The target is a haemin-degrading HemS/ChuX domain-containing protein from Nitrososphaerota, possibly a single domain of it: MNNDLNISSAVDLFAEILSQENILLSVNSGSGICEARLEKGLPFRIREKWATIGDESGPWHIHLNMEEIKEARFVKEARSDGRQSYSIRFFDSKGNLAMRANFIGLYGSNGNLIKDKIDRYDEIYRKFGSKDSLLLKGND

The starting design is a 70-residue minibinder: DDDDEWRDGRVYVYFRSPGNTVFVAPLIPVRFRVDRDDPDFPDELVIVFDNVEIRFSLRSGLSFRVVEDR

Structure prediction before any mutation:
Amino acid sequence: MNNDLNISSAVDLFAEILSQENILLSVNSGSGICEARLEKGLPFRIREKWATIGDESGPWHIHLNMEEIKEARFVKEARSDGRQSYSIRFFDSKGNLAMRANFIGLYGSNGNLIKDKIDRYDEIYRKFGSKDSLLLKGND
Amino acid sequence: DDDDEWRDGRVYVYFRSPGNTVFVAPLIPVRFRVDRDDPDFPDELVIVFDNVEIRFSLRSGLSFRVVEDR
């Protein structure tokens, strides 16, 4: 995969996210919460309709049915403490949140956003759509 | 009924390694099982959250707790 291509698929978006440092990856649904705090990127592979996040020979990994992922939303929200939350949220066909990726470690010791980190989020946003949400097609 | 049987329960996991911290805190019972069939990666705890399957290697010294409802 080449990250400088004009790419709109869910597979390429996930690969871009999982190449980043300091990601809080979470599965958040009516069934519960699974969170993984990742200081460095993880391997990402897809075979047909199934994505593997993480190393299959390692201590843990996630299998995700990519056919069930229908929408990705790029979300910037002001928190009650005045800080910004930068996330990418993936929704299934029922509109339920299937997975969320938060860009963390965004503030320096001076309390300001670290420019390089927000520039990476904004670059991903521009590559995959300049809107609040993106309708995703399965990888054909 | 003794083989790789799916069960329902609240499965709690906390796992820490260099660069990674993973935890599972279900709100309701979820499907889970121990997968012993893979000759290369035996004894994995498999947990299903809707469209996501999470696998943890028990060989890594993982501690987990299950509260089953019937």
């Amino acid at each position: 995969m080449n990250n400088d291509l004009n790419i709109s698929s869910a597979v390429d978006l996930f690969a871009e996210i999982l190449s980043q440092e300091n990601i809080l990856l979470s599965v958040n649904s009516g069934s519960g919460i699974c969170e993984a705090r990742l200081e460095k990127g993880l391997p990402f592979r897809i075979r047909e309709k199934w994505a593997t996040i993480g190393d299959e020979s390692g201590p843990w990994h996630i299998h995700l049915n990519m056919e069930e992922i229908k929408e990705a939303r790029f979300v910037k929200e002001a928190r009650s403490d005045g800080r910004q939350s930068y996330s990418i949220r993936f929704f299934d066909s029922k509109g339920n949140l299937a997975m969320r990726a938060n860009f963390i470690g965004l503030y320096g010791s001076n309390g300001n956003l670290i420019k390089d980190k927000i520039d990476r989020y904004d670059e991903i946003y521009r590559k995959f759509g300049s809107k609040d949400s993106l309708l995703l097609k399965g990888n054909d | 009924d003794d083989d790789d049987e799916w069960r329902d329960g609240r499965v709690y996991v906390y796992f820490r390694s260099p660069g990674n911290t993973v935890f599972v805190a279900p709100l309701i019972p979820v499907r889970f099982r121990v997968d012993r069939d893979d000759p290369d990666f035996p004894d994995e705890l498999v947990i299903v959250f809707d469209n996501v399957e999470i696998r943890f290697s028990l060989r890594s010294g993982l501690s987990f707790r299950v509260v089953e409802d019937r």

The site centres on two stretches of the target, Val27 to Lys40 and Glu56 to Asn65. Binder strand 2 makes backbone hydrogen bonds with the first, and strand 5 with the second. All structures and outcomes here are computed, not measured. Each variant is made from the best design so far, and only improvements carry forward.

## Phe49Glu

Is Phe49Glu deleterious to binding?

Prediction: Yes, it is. Binder Phe49, on strand 4, rests against target Val27, Ser31 and Gly32, and with glutamate the binder cannot be placed confidently. A charge is probably hard to accommodate where a nonpolar ring sits.

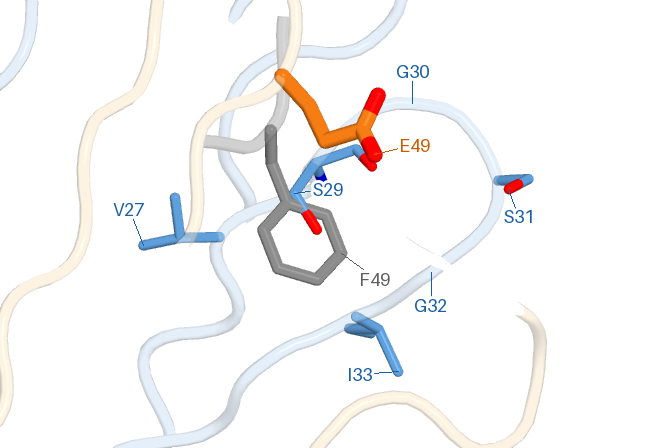
Phe49Glu beside target Val27, Ser31 and Gly32, with the old side chain gray, the new one orange and target residues blue. Only one of the repeated predictions is pictured each time, with dashes for its possible hydrogen bonds; some don't hold up in repeat predictions, and the text doesn't count them.

## Val52Thr

True or false: Val52Thr and the best design so far bind about equally?

Prediction: True, so valine stays. Both side chains reach from strand 5 to target Val27, and their similar shape may explain the tie. Binder Asn20 gains a hydrogen bond to target Trp60, without evident benefit.

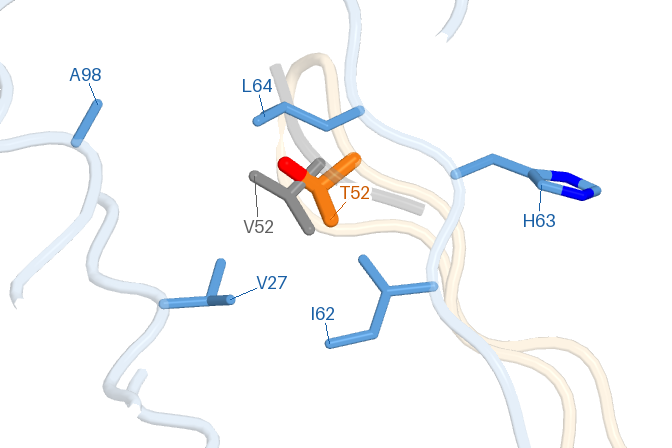
Val52Thr near target Val27, Ile62 and Leu64.

## Phe23Leu

Does Phe23Leu weaken or strengthen the association?

Prediction: Neither. Leucine loses the ring's packing against target Glu35 but keeps the backbone hydrogen bond to it, suggesting that the ring is dispensable at this strand 2 position. Binder Glu53 also trades a hydrogen bond with target His63 for packing.

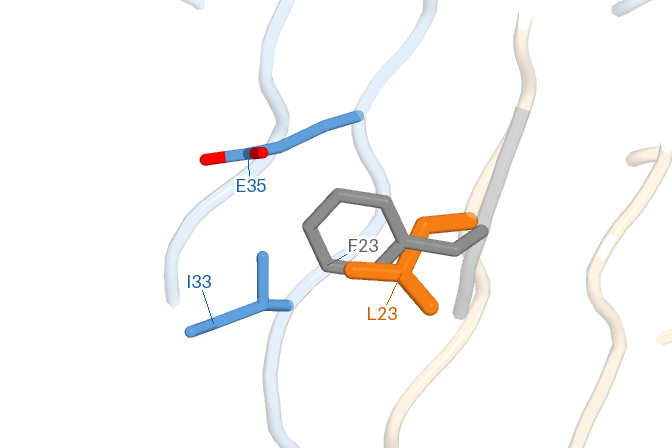
Phe23Leu beside target Ile33 and Glu35.

## Phe49His

Would you expect Phe49His to bind less well than the best design so far?

Prediction: Yes, far less well. Phenylalanine's fit against target Val27, Ser31 and Gly32 gives way to an uncertain complex. Histidine is aromatic too, but perhaps too small and polar for this patch.

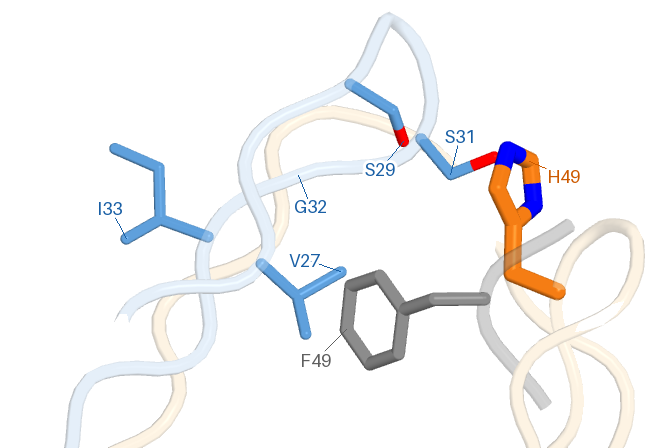
Phe49His, overlaid on the earlier design's pose, near target Val27, Ser31 and Gly32.

## Phe56Leu

True or false: Phe56Leu would boost affinity?

Prediction: False; affinity falls sharply. Binder Phe56, on strand 5, lies against target Trp60, and the leucine variant finds no reliable docking position. The broad tryptophan ring may need a flat aromatic partner here.

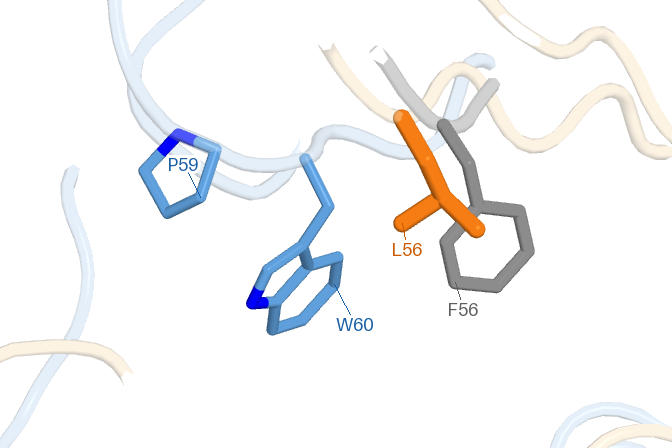
Phe56Leu beside target Pro59 and Trp60.

## Val24Ala

After Val24Ala, does binding go down?

Prediction: Yes, a long way. Binder Val24, on strand 2, only grazes target Ile33 and Cys34, yet alanine leaves the binding mode unresolved. Such light contact does not explain the loss, though valine's preference for strands may help keep this edge in shape.

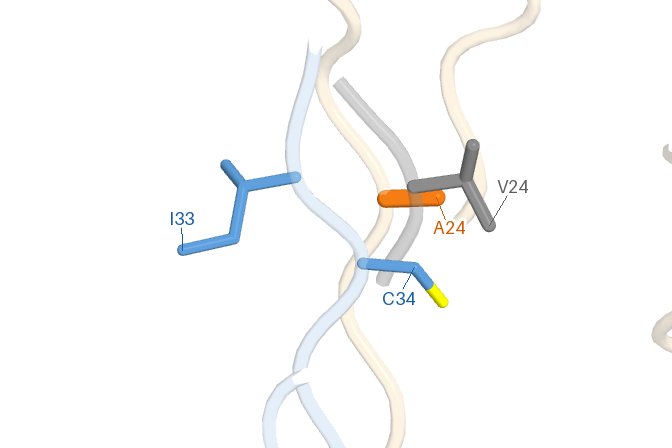
Val24Ala beside target Ile33 and Cys34.

## Ile54Lys

Is Ile54Lys harmful to binding?

Prediction: Yes, severely. Binder Ile54, on strand 5, nestles against target Cys34 and Ile62, while lysine yields no trustworthy complex. The likely cost is burying a charge among nonpolar side chains.

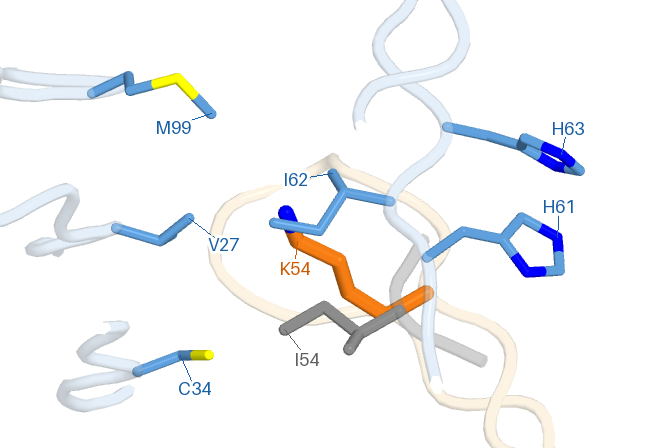
Ile54Lys, overlaid on the earlier design's pose, near target Cys34 and Ile62.

## Asp50Asn

True or false: Asp50Asn binds about as well as the best design so far?

Prediction: False; it binds worse. From a binder loop, Asp50 hydrogen bonds to target Ser29 and Ser31. With asparagine, the binder's placement is doubtful. A neutral amide may accept those bonds less well than a carboxylate.

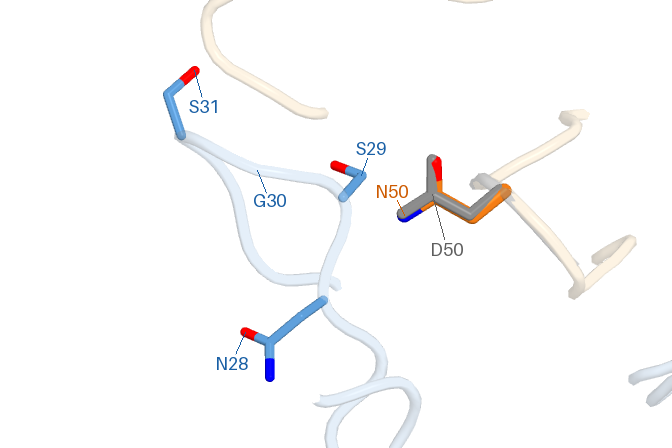
Asp50Asn beside target Ser29 and Ser31.

## Ala25Thr

Does Ala25Thr weaken or strengthen the association?

Prediction: It weakens it greatly. Binder Ala25, on strand 2, pairs its backbone with that of target Ile33, and no convincing arrangement emerges with threonine. A larger, branched side chain may crowd the pairing.

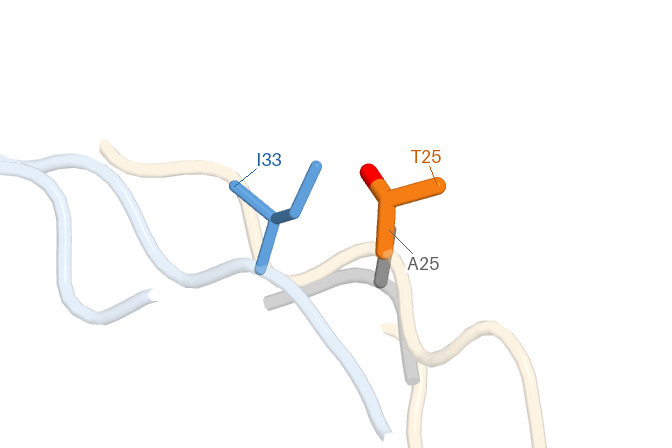
Ala25Thr beside target Ile33.

## Glu44Arg

Would you expect Glu44Arg to bind less well than the best design so far?

Prediction: No, better binding is expected. Binder Glu44, on strand 4, scarcely reaches target Glu56 and His61. Arginine hydrogen bonds to His61 and to the target backbone at Glu56 and Gly58. Its length and hydrogen bond donors seem to suit this loop, and it removes a negative charge near Glu56.

Elsewhere, binder Val30, Asp50 and Asn51 gain packing against target Ser31, Ser29 and Asn65 respectively, while binder Glu53 loses a hydrogen bond to target His63. Glu44Arg carries forward.

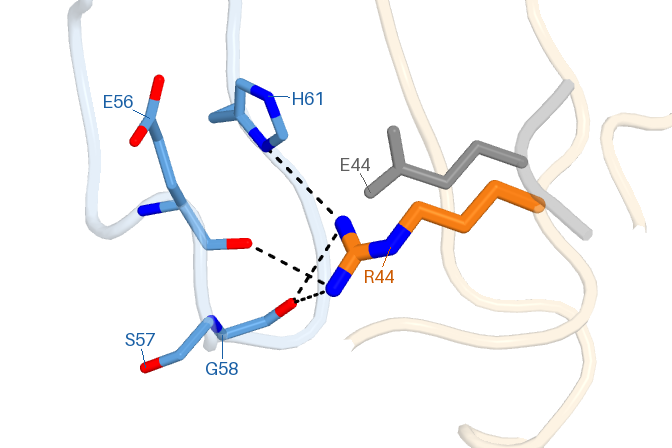
Glu44Arg beside target Glu56, Gly58 and His61.

## Arg55Lys

True or false: Arg55Lys would raise affinity?

Prediction: False; affinity drops steeply. Binder Arg55, on strand 5, lies against target His61 and pairs with its backbone. Lysine keeps the charge but gives no dependable bound structure, which hints that arginine's flat guanidinium group matters.

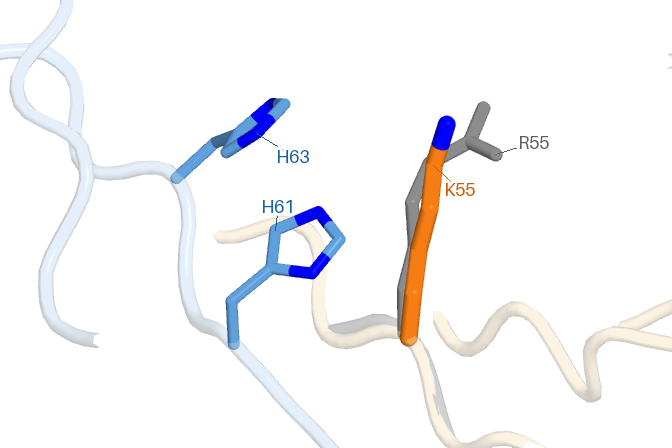
Arg55Lys beside target His61 and His63.

## Phe15Leu

Does binding go down after Phe15Leu?

Prediction: No, it goes up. On strand 1, leucine meets target Pro59 and Trp60 just as phenylalanine does, and binder Asn20 gains a hydrogen bond to Trp60. That bond also appears in the neutral Val52Thr variant, so it may not be the explanation; the smaller side chain may simply fit better. Phe15Leu is kept alongside Glu44Arg.

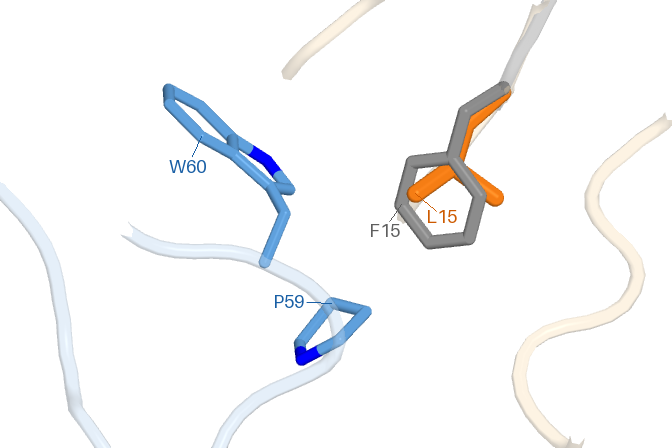
Phe15Leu beside target Pro59 and Trp60.

## Val52Ala

Is Val52Ala deleterious to binding?

Prediction: No, it is advantageous. Binder residue 52 switches its packing from target Val27 to Leu64. Nearby, binder Phe49 gains contact with target Ser29 and binder Asn51 hydrogen bonds to the backbone of target Asn28, though binder Asp50 loses a hydrogen bond to Ser29.

Since valine-sized threonine makes little difference, reduced bulk may be what lets this region settle against the target. Val52Ala joins the kept changes.

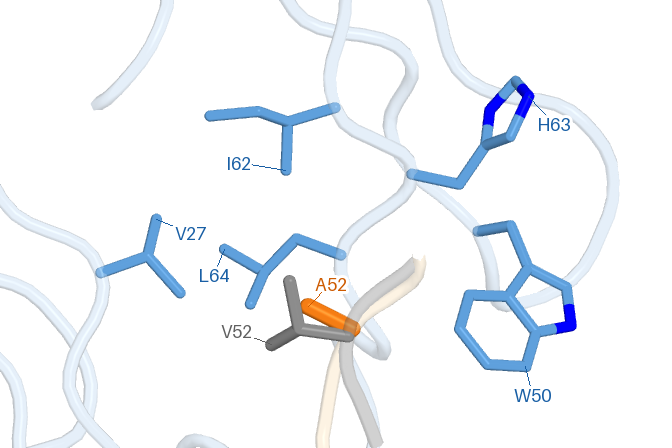
Val52Ala near target Val27 and Leu64.

## Phe49Tyr

True or false: Phe49Tyr and the best design so far bind about equally?

Prediction: False; the variant binds far worse. Tyrosine retains contact with target Ser29, Gly32 and Ile33 but loses Ser31. The binder shifts, costing its Arg44 the hydrogen bonds to target Gly58 and His61, and its Phe23 the packing against target Glu35. The added hydroxyl seems hard to accommodate, as are the polar groups of glutamate and histidine.

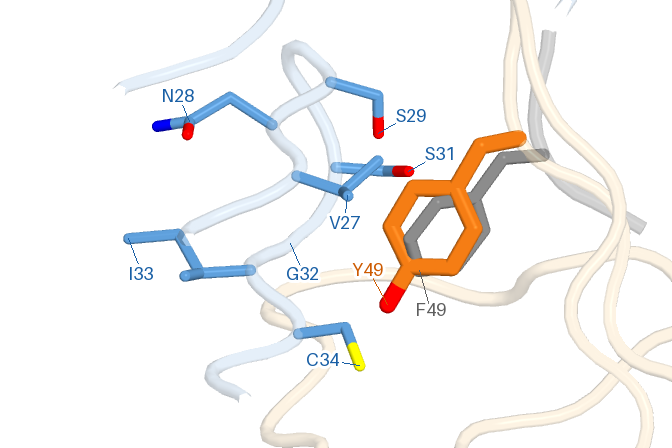
Phe49Tyr beside target Ser29, Ser31, Gly32 and Ile33.

## Leu27Phe

Does Leu27Phe weaken or strengthen the association?

Prediction: Neither, so leucine stays. In this binder loop, both residues make a backbone hydrogen bond with target Ser31 and touch Ser31 and Gly32. The ring also reaches target Ile33, but the extra contact apparently adds little.

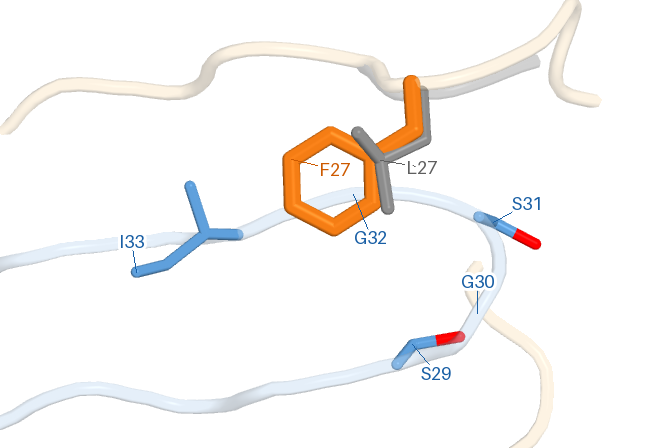
Leu27Phe beside target Ser31, Gly32 and Ile33.

## Asp50Pro

Would you expect Asp50Pro to bind less well than the best design so far?

Prediction: Yes, weaker binding is expected. Binder Asp50 now hydrogen bonds through its backbone to target Ser29, whereas proline merely leans on that serine, plausibly because it has no backbone NH. Binder Phe49 loses target Ser29 and Gly32, and binder Val30 loses target Ser31. New contacts from binder Asn51 to target Glu68, Asp92 and Ala98 do not appear to compensate.

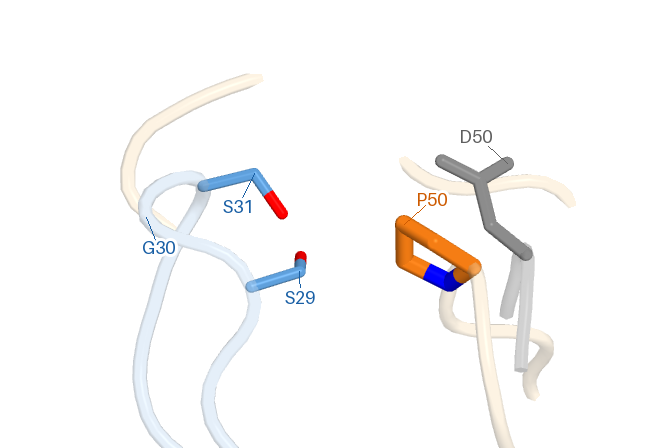
Asp50Pro beside target Ser29, Gly30 and Ser31.

## Pro26Met

True or false: Pro26Met would boost affinity?

Prediction: False; affinity goes down. Binder Pro26, at the end of strand 2, only brushes target Ser31 and Gly32. Methionine makes fuller contact with Gly32, and binder Phe49 and Asp50 gain contacts along target Val27 to Ser29. However, binder Leu27 and Ile28 lose their backbone hydrogen bonds to target Ser31, and Ile28 its packing there. Proline probably holds the following loop in position.

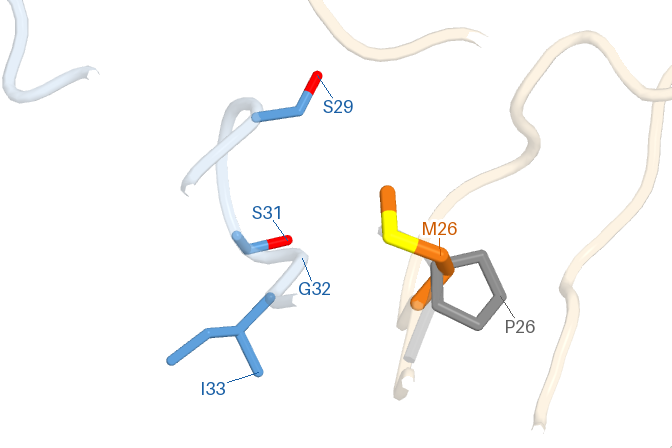
Pro26Met beside target Ser31 and Gly32.

## What this target wants

The best design overall combines Phe15Leu, Glu44Arg and Val52Ala. It is predicted to bind far better than the starting design, with a confidently modelled interface.

Its sequence is: DDDDEWRDGRVYVYLRSPGNTVFVAPLIPVRFRVDRDDPDFPDRLVIVFDNAEIRFSLRSGLSFRVVEDR

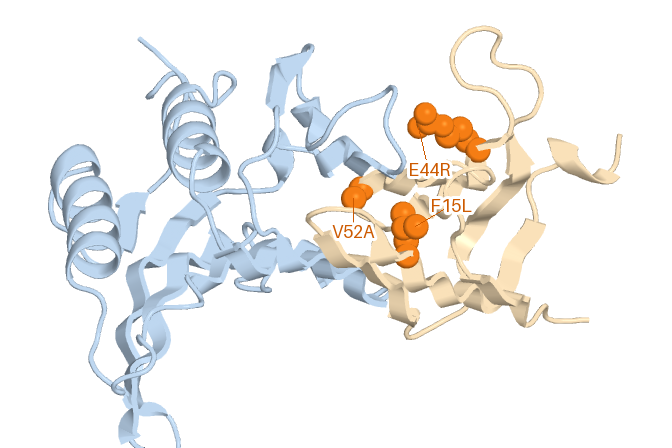
The final complex, with the target pale blue, the binder pale orange and the side chains that differ from the start as orange spheres.

The predictions favor a binder that pairs backbones along two edges: strand 2 with target Ile33, Glu35 and Arg37, and strand 5 with target Pro59, His61 and His63. On that frame, they favor leucine at binder position 15 and phenylalanine at 56 against target Trp60, nonpolar isoleucine at 54 against target Cys34 and Ile62, and a small alanine at 52 beside target Leu64. Position 49 prefers phenylalanine to every more polar replacement tried, while arginines at 44 and 55 suit the region around target His61.

Binder Val24, Ala25, Pro26 and Asp50 are best retained, possibly because they shape the strand and loops that meet the target. Positions 23 and 27 accept either leucine or phenylalanine. The predictions argue against charge at 49 or 54, and against assuming that a similar residue is a safe substitute: tyrosine at 49, lysine at 55 and leucine at 56 all bring large computed losses.